Engineer: The target is an SRPBCC family protein.

Target sequence: MATPRSCHAEASVWLSLAPDNAWDVVMDWDRQSRWMLFTRVWATANGGTGIGGGVAARTSVGGVGFTDHMVITHWDPPRECTVKHLGKIVRGTGTFAIEPASSTAASSAPAGSGFTWSEDVVPPFGRVGVFVWPVVRPVFEAMMRISLRRLVREVGA

Starting binder sequence: SKKLDAYIETLEDLIEFFQESIEDINEWLEANAGNTAKEGLIKFHKAMRKLLRKLLKQAKKDLAAARAEKAQ

Here is the predicted structure of the unmutated complex.
């Protein structure tokens, strides 16, 4: 049995957009800066698209923060993008996943997509990070939830 | 103005974030009250809550000021 190496956090929201349109919104990294709380995001390589594409994010509160560099390791439009965090503060992977409206039998289901943002991160600072993770996770997931509520407003604008 | 409206919305989102974080922390503290095996984590939760309450108080002040500015 493998010992768990990472800590999981995730949030989901419904978008009133077909999967291709949802993909265009969430993969627009400059636009992501408008909805992701505390965070500016920009492409650093290959326009932030495709495997090997580069993305950077600066997360800060009150002028204190850090910059996270990422490389795209999985690219499956319009369904899924996975990035690998390259820094020491945030390590592990982040995934943006889009599921079409419904595979159910309901043919009258509203047009739209489920969007899930998940992170599988190794806590920073070794044993200290692991020890404090139970305090960090609820705050991090609250940040994710609020960010996704902002995304919904961004789309409806 | 659009800048003032955006600032107000950001403050409202921040307040919601601080409140939800504090609520989650309070739930954890209630579930673990008196647990001597977790004294260190209890202290860290209380310290984080104190910080979040300070930030929440400031954000509420900033929001009130922004709303007063808009009402002029």
């Amino acid at each position: 049995m493998a010992t768990p190496r990472s800590c999981h956090a995730e949030a989901s929201v419904w978008l009133s957009l077909a999967p291709d349109n949802a993909w265009d919104v969430v993969m627009d990294w400059d636009r992501q800066s408008r909805w992701m709380l505390f965070t500016r995001v920009w492409a650093t390589a290959n326009g932030g698209t495709g495997i090997g594409g580069g993305v950077a994010a600066r997360t800060s509160v009150g002028g204190v923060g850090f910059t996270d560099h990422m490389v795209i390791t999985h690219w499956d439009p319009p369904r899924e993008c996975t990035v690998k965090h390259l820094g020491k503060i945030v390590r592990g992977t982040g995934t943006f996943a889009i599921e079409p409206a419904s595979s159910t039998a309901a043919s009258s289901a509203p047009a739209g997509s489920g969007f899930t943002w998940s992170e599988d991160v190794v806590p920073p600072f070794g044993r200290v990070g692991v020890f404090v993770w139970p305090v960090v996770r609820p705050v991090f997931e609250a940040m994710m939830r609020i960010s996704l509520r902002r995304l919904v407003r961004e789309v409806g604008a | 103005s659009k800048k003032l409206d955006a600032y107000i919305e950001t403050l409202e989102d921040l307040i919601e974030f601080f409140q939800e974080s504090i609520e989650d922390i309070n739930e954890w503290l209630e579930a673990n009250a008196g647990n001597t095996a977790k004294e260190g984590l209890i202290k860290f939760h209380k310290a984080m809550r104190k910080l979040l309450r300070k930030l929440l108080k400031q954000a509420k002040k900033d929001l009130a000021a922004a709303r007063a500015e808009k009402a002029q």

All structures and outcomes here are model predictions, and experiments might show something different.

What happens when binder Glu9 goes to Gln and Glu16 to Trp, both in the first helix?

Analyst: Predicted binding is greatly reduced. In the starting design, Glu9 forms a salt bridge with target Arg153, while Glu16 pairs with target Arg149 and rests against Ile146. With both charges gone, the model cannot place the binder reliably. Lost attraction to the arginines is a plausible cause, though neither mutation is isolated. The start remains the working design.

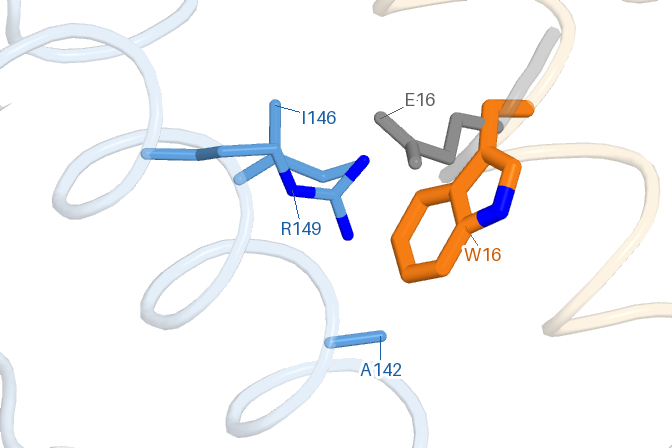
Binder Glu16 to Trp, with the old side chain gray, the new one orange, and target Ala142, Ile146 and Arg149 blue. Dashes in these pictures mark polar contacts in a single prediction; the text follows the consensus of the predictions, so the two can differ.

Engineer: How about Phe17 to Ile with Glu20 to Val, on the same binder helix?

Analyst: That pair comes out far behind in the prediction and is dropped. Phe17 sits among target Leu37, Phe38, Val139, Ala142 and Met143, and Glu20 pairs with target Arg145 and Arg149. The variant has no dependable placement, perhaps because Ile fills less of that hydrophobic patch and Val cannot form salt bridges.

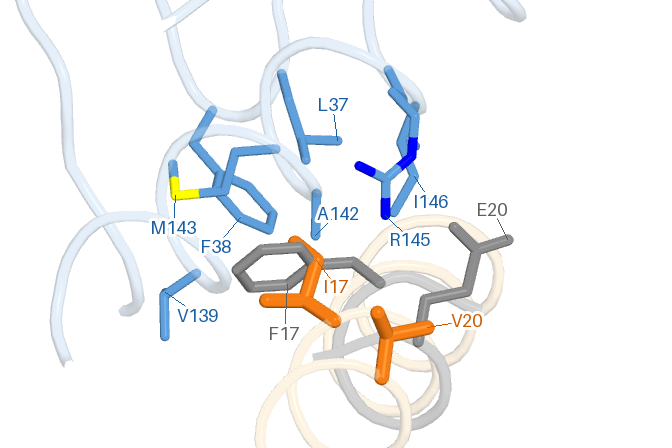
Binder Phe17 to Ile and Glu20 to Val, near target Phe38, Val139, Met143 and Arg145.

Engineer: And binder Phe17 to Trp with Ser21 to Ile?

Analyst: The result is much less likely to bind, by the model, so neither stays. Phe17 already nestles into the hydrophobic patch, and Ser21 grazes target Val139 and Ala142. Enlarging both may crowd that surface, but the predicted complex is too uncertain to show it.

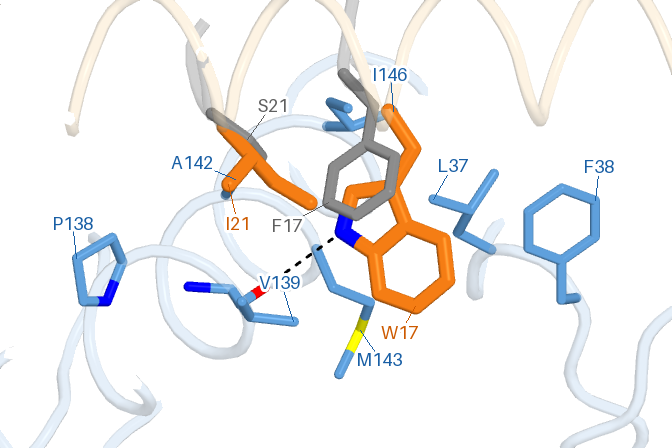
Binder Phe17 to Trp and Ser21 to Ile, beside target Phe38, Pro138, Val139 and Ala142.

Engineer: What does binder Glu20 to Lys do alone?

Analyst: Computed binding drops sharply, and Glu20 stays. A positive side chain replaces the negative partner of target Arg145 and Arg149, and no convincing complex emerges. Attraction has probably become repulsion.

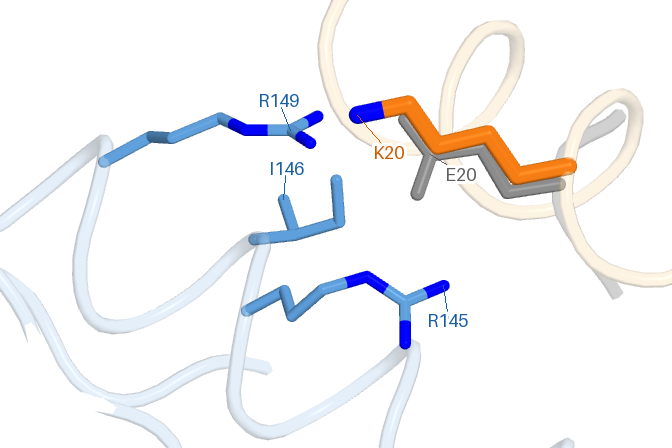
Binder Glu20 to Lys, with target Arg145, Ile146 and Arg149.

Engineer: One turn along the binder helix, what about Asp24 to Leu?

Analyst: Predicted binding is greatly improved, and this becomes the working design. Asp24 touches target Pro138 and pairs with Arg145. Leu gives up the salt bridge and lies against both Pro138 and Val139, which suggests that this spot suits a nonpolar side chain.

Elsewhere, binder Asp13 takes over from Glu20 in pairing with target Arg149. Binder Phe18 and Glu20 gain contact with target Phe38 and Ala142 respectively, while binder Met48 leaves target Val135.

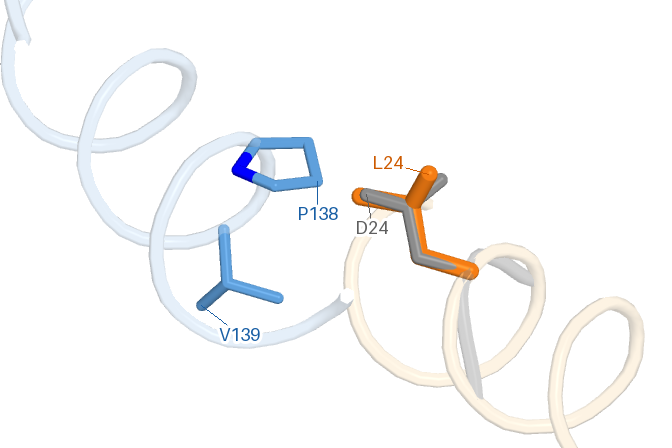
Binder Asp24 to Leu, beside target Pro138 and Val139.

Engineer: From there, how do binder Asp13 to Ala and Leu24 to Phe fare?

Analyst: They make a far poorer predicted binder and are not kept. Asp13 pairs with target Arg149, Arg150 and Arg153, whereas Ala only touches target Phe38. Phe24 keeps target Pro138 but trades Val139 for Glu141, Ala142 and Arg145. The binder shifts, and its Glu9 and Thr10 also lose their arginine partners. Losing these polar contacts may be the cost, but this round cannot separate the mutations.

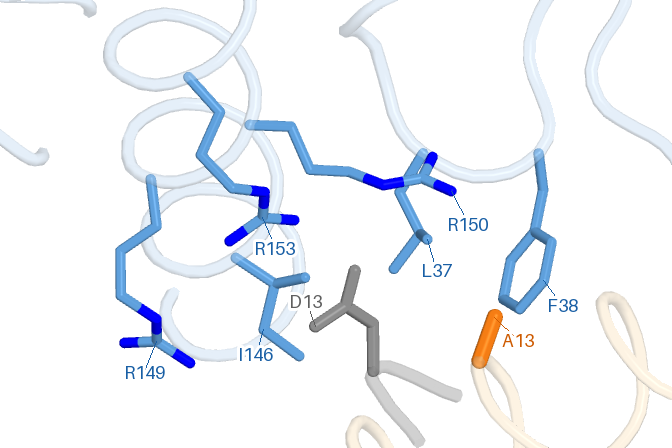
Binder Asp13 to Ala, with target Phe38, Arg149, Arg150 and Arg153.

Engineer: What about Glu16 to Gln with Phe17 to Tyr in the binder?

Analyst: Computed binding goes down, so the working design stands. Gln16 still touches target Ile146 but has no salt bridge to Arg149. Tyr17 retains the hydrophobic contacts, adds target Leu37 and hydrogen bonds to the backbone of Val139. Those gains apparently fail to offset the lost charge, the cost of burying a hydroxyl, or both.

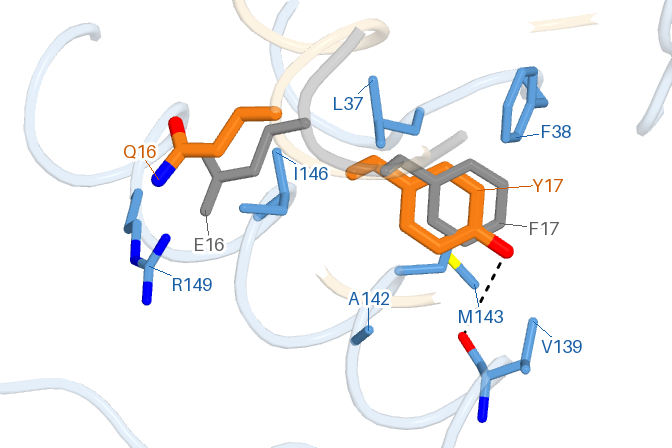
Binder Glu16 to Gln and Phe17 to Tyr, near target Leu37, Val139, Ile146 and Arg149.

Engineer: And binder Glu16 to Tyr by itself?

Analyst: It comes out behind in the prediction and is set aside. Tyr lies against target Ile146 and Arg149, but that arginine loses its salt bridges to both binder positions 16 and 13. Packing seems an inadequate substitute for negative charge here.

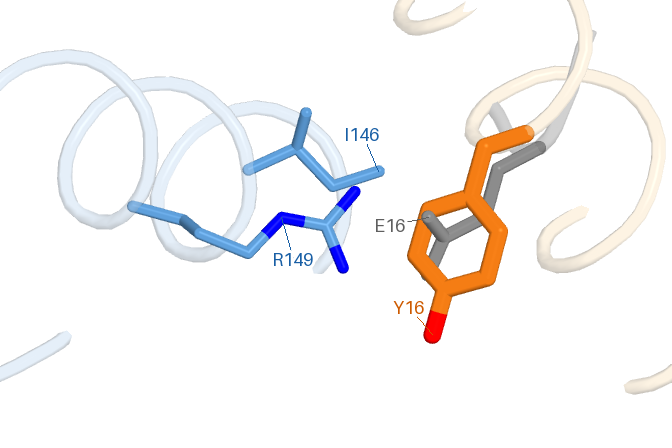
Binder Glu16 to Tyr, beside target Ile146 and Arg149.

Engineer: Suppose binder Glu16 to Gln comes with Ser21 to Glu?

Analyst: Predicted binding falls steeply, and neither is retained. The model finds no trustworthy arrangement. Gln removes the charge facing target Arg149, while Glu21 brings a larger, charged group to where Ser touches target Val139. That nonpolar surface probably accommodates a carboxylate poorly.

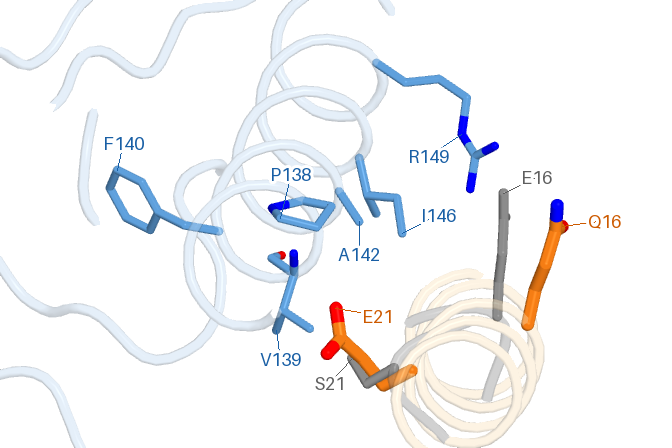
Binder Glu16 to Gln and Ser21 to Glu, with target Val139, Ala142, Ile146 and Arg149.

Engineer: How does binder Phe17 to Trp do as a single mutation?

Analyst: It is less likely to bind, by the model, so Phe stays. Trp keeps target Phe38, Val139, Ala142 and Met143, adding Ile146 and a hydrogen bond to the Val139 backbone. However, binder Asp13 loses its salt bridge to target Arg149 and its packing against Arg150. The bigger ring may unsettle the neighboring contacts.

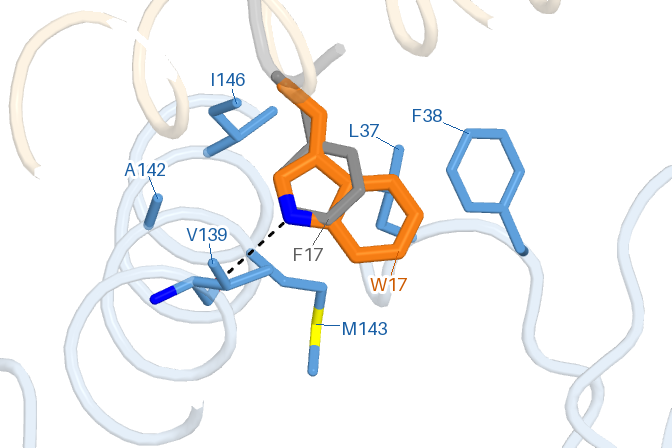
Binder Phe17 to Trp, among target Phe38, Val139, Met143 and Ile146.

Engineer: What about binder Leu24 to Met?

Analyst: Predicted binding is reduced, and Leu is kept. Met touches target Pro138 but misses Val139, and binder Asp13 again parts from target Arg149. Hydrophobicity alone seems insufficient, and branched Leu may fit better than flexible Met.

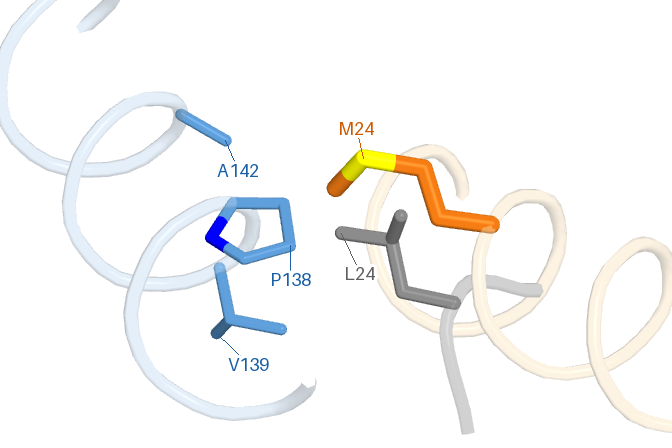
Binder Leu24 to Met, near target Pro138, Val139 and Ala142.

Engineer: In the binder's second helix, what does Leu41 to Met do?

Analyst: Predicted binding is essentially unchanged, and the working design keeps Leu. Either side chain rests on target Phe131, so this contact appears to tolerate both shapes.

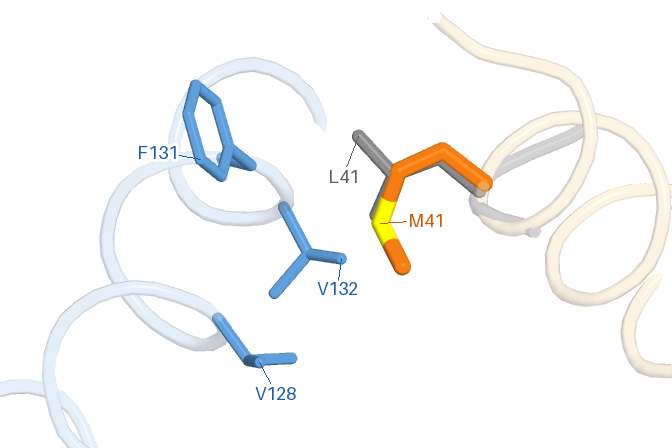
Binder Leu41 to Met, with target Val128, Phe131 and Val132.

Engineer: Back in its first helix, how about Phe18 to Tyr and Trp28 to Lys?

Analyst: The pair comes out about level in the prediction and is not adopted. Tyr18 touches target Phe38 as Phe does, and Lys28 preserves the contact with target Val135, presumably through its hydrocarbon stem.

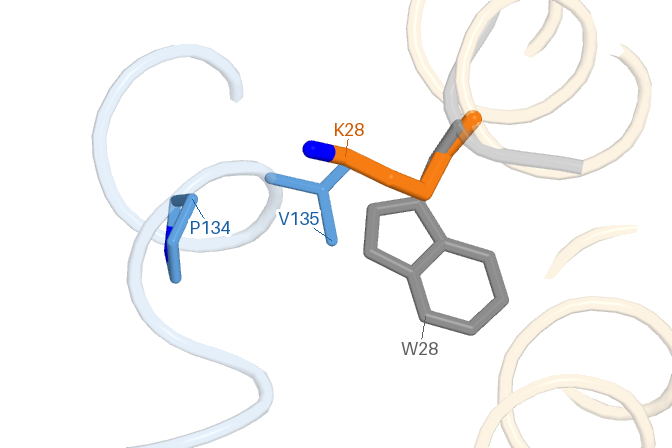
Binder Trp28 to Lys, beside target Pro134 and Val135.

Engineer: And binder Glu9 to Gln with Glu20 to Asn?

Analyst: Computed binding goes down a long way, so both glutamates stay. Gln9 touches target Arg153 without the salt bridge. The shorter, neutral Asn20 loses target Arg145 and Ala142 and only brushes Ile146. Binder Leu24 and Trp28 also lose hydrophobic contacts. This fits a need for an acid at position 20, though Gln9 may contribute.

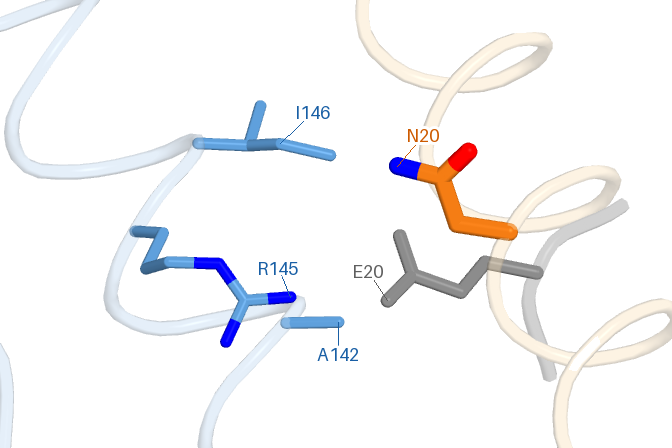
Binder Glu20 to Asn, with target Ala142, Arg145 and Ile146.

Engineer: What happens with binder Thr10 to Asp and Leu24 to Tyr?

Analyst: That variant is a poorer predicted binder and is left behind. Asp10 turns a hydrogen bond with target Arg150 into a salt bridge. Tyr24 keeps target Pro138 and hydrogen bonds to the Pro134 backbone, but loses Val139. A worse fit at position 24 is plausible, although the mutations are not separated.

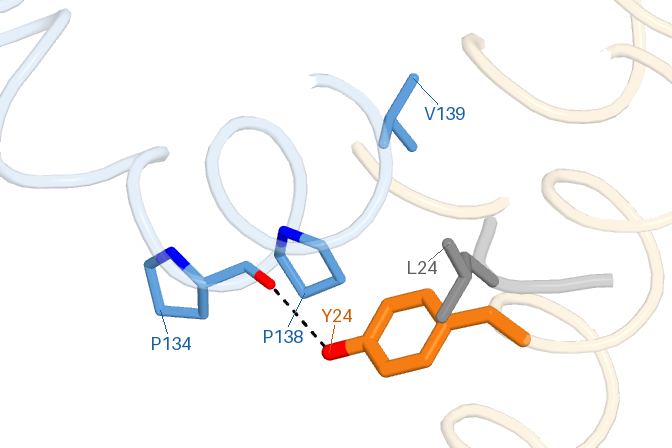
Binder Leu24 to Tyr, near target Pro134, Pro138 and Val139.

Engineer: How about Glu23 to Phe in the binder's first helix, with Phe44 to Gly in its second?

Analyst: This comes out ahead in the prediction, and both mutations enter the working design. Glu23 has no consistent target contact, and Phe23 only skims target Arg145. Phe44 rests on target Val132, whereas Gly scarcely reaches Val135. Those contacts do not explain the gain.

The binder also shifts, bringing its Asp13 against target Leu37 and Phe38 and its Leu14 against Val61, while its Glu9 and Thr10 release their arginines. The new seating may help, but neither mutation can be credited alone.

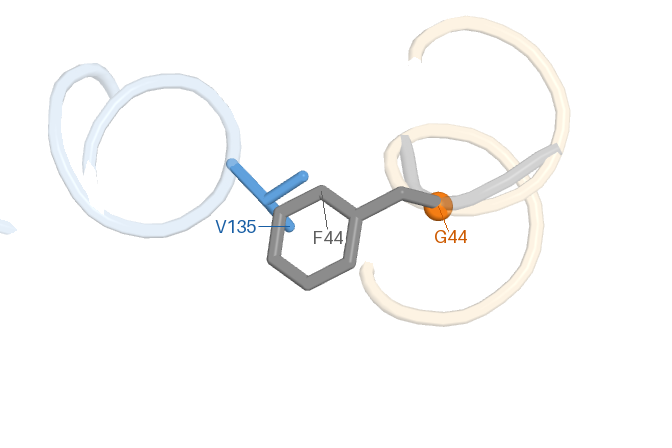
Binder Phe44 to Gly, beside target Val135.

Engineer: Which design ranks highest overall?

Analyst: The one carrying Glu23 to Phe, Asp24 to Leu and Phe44 to Gly. It is a far better predicted binder than the start, and its interface is modelled with confidence.

Final binder sequence: SKKLDAYIETLEDLIEFFQESIFLINEWLEANAGNTAKEGLIKGHKAMRKLLRKLLKQAKKDLAAARAEKAQ

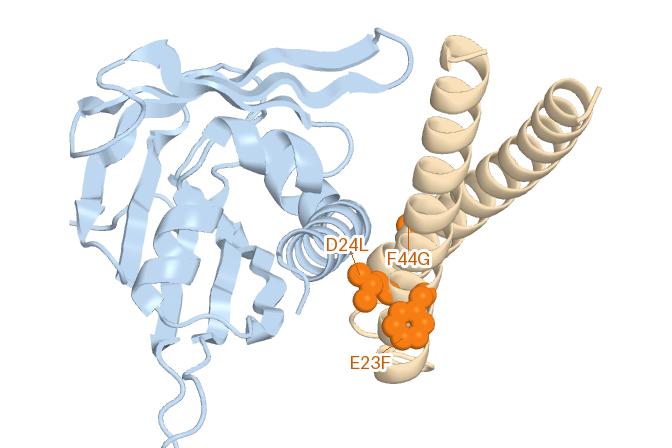
The whole final complex, with the target pale blue, the binder pale orange and side chains that differ from the start as orange spheres.

Engineer: What does this target want from a binder?

Analyst: The predictions favor a helix that presents acids to the target's arginines and well-fitted hydrophobic groups to the surface beside them. In the final design, binder Asp13 pairs with target Arg150, Glu16 with Arg149, and Glu20 with Arg145 and Arg149. Single mutations support the acids at 16 and 20, while the evidence for Asp13 comes from a paired change.

At binder position 17, they favor Phe, set between target Leu37 and Phe38 and the helix bearing Val139 and Met143, with binder Leu14 alongside. Position 24 does best as Leu against target Pro138. Its Val139 contact is absent from the final design, so that contact appears dispensable. Binder Ser21 seems best left small, though it only changes in pairs.

In the second helix, binder Leu41, His45 and Met48 cover target Pro134, Val135 and Val139. Position 41 tolerates Met, and position 44 needs no ring, at least alongside Phe23.

The predictions argue against neutralizing or reversing the central acids, enlarging Phe17, adding bulk or charge at 21, or replacing Leu24 with an acid, Met or, less certainly, an aromatic residue.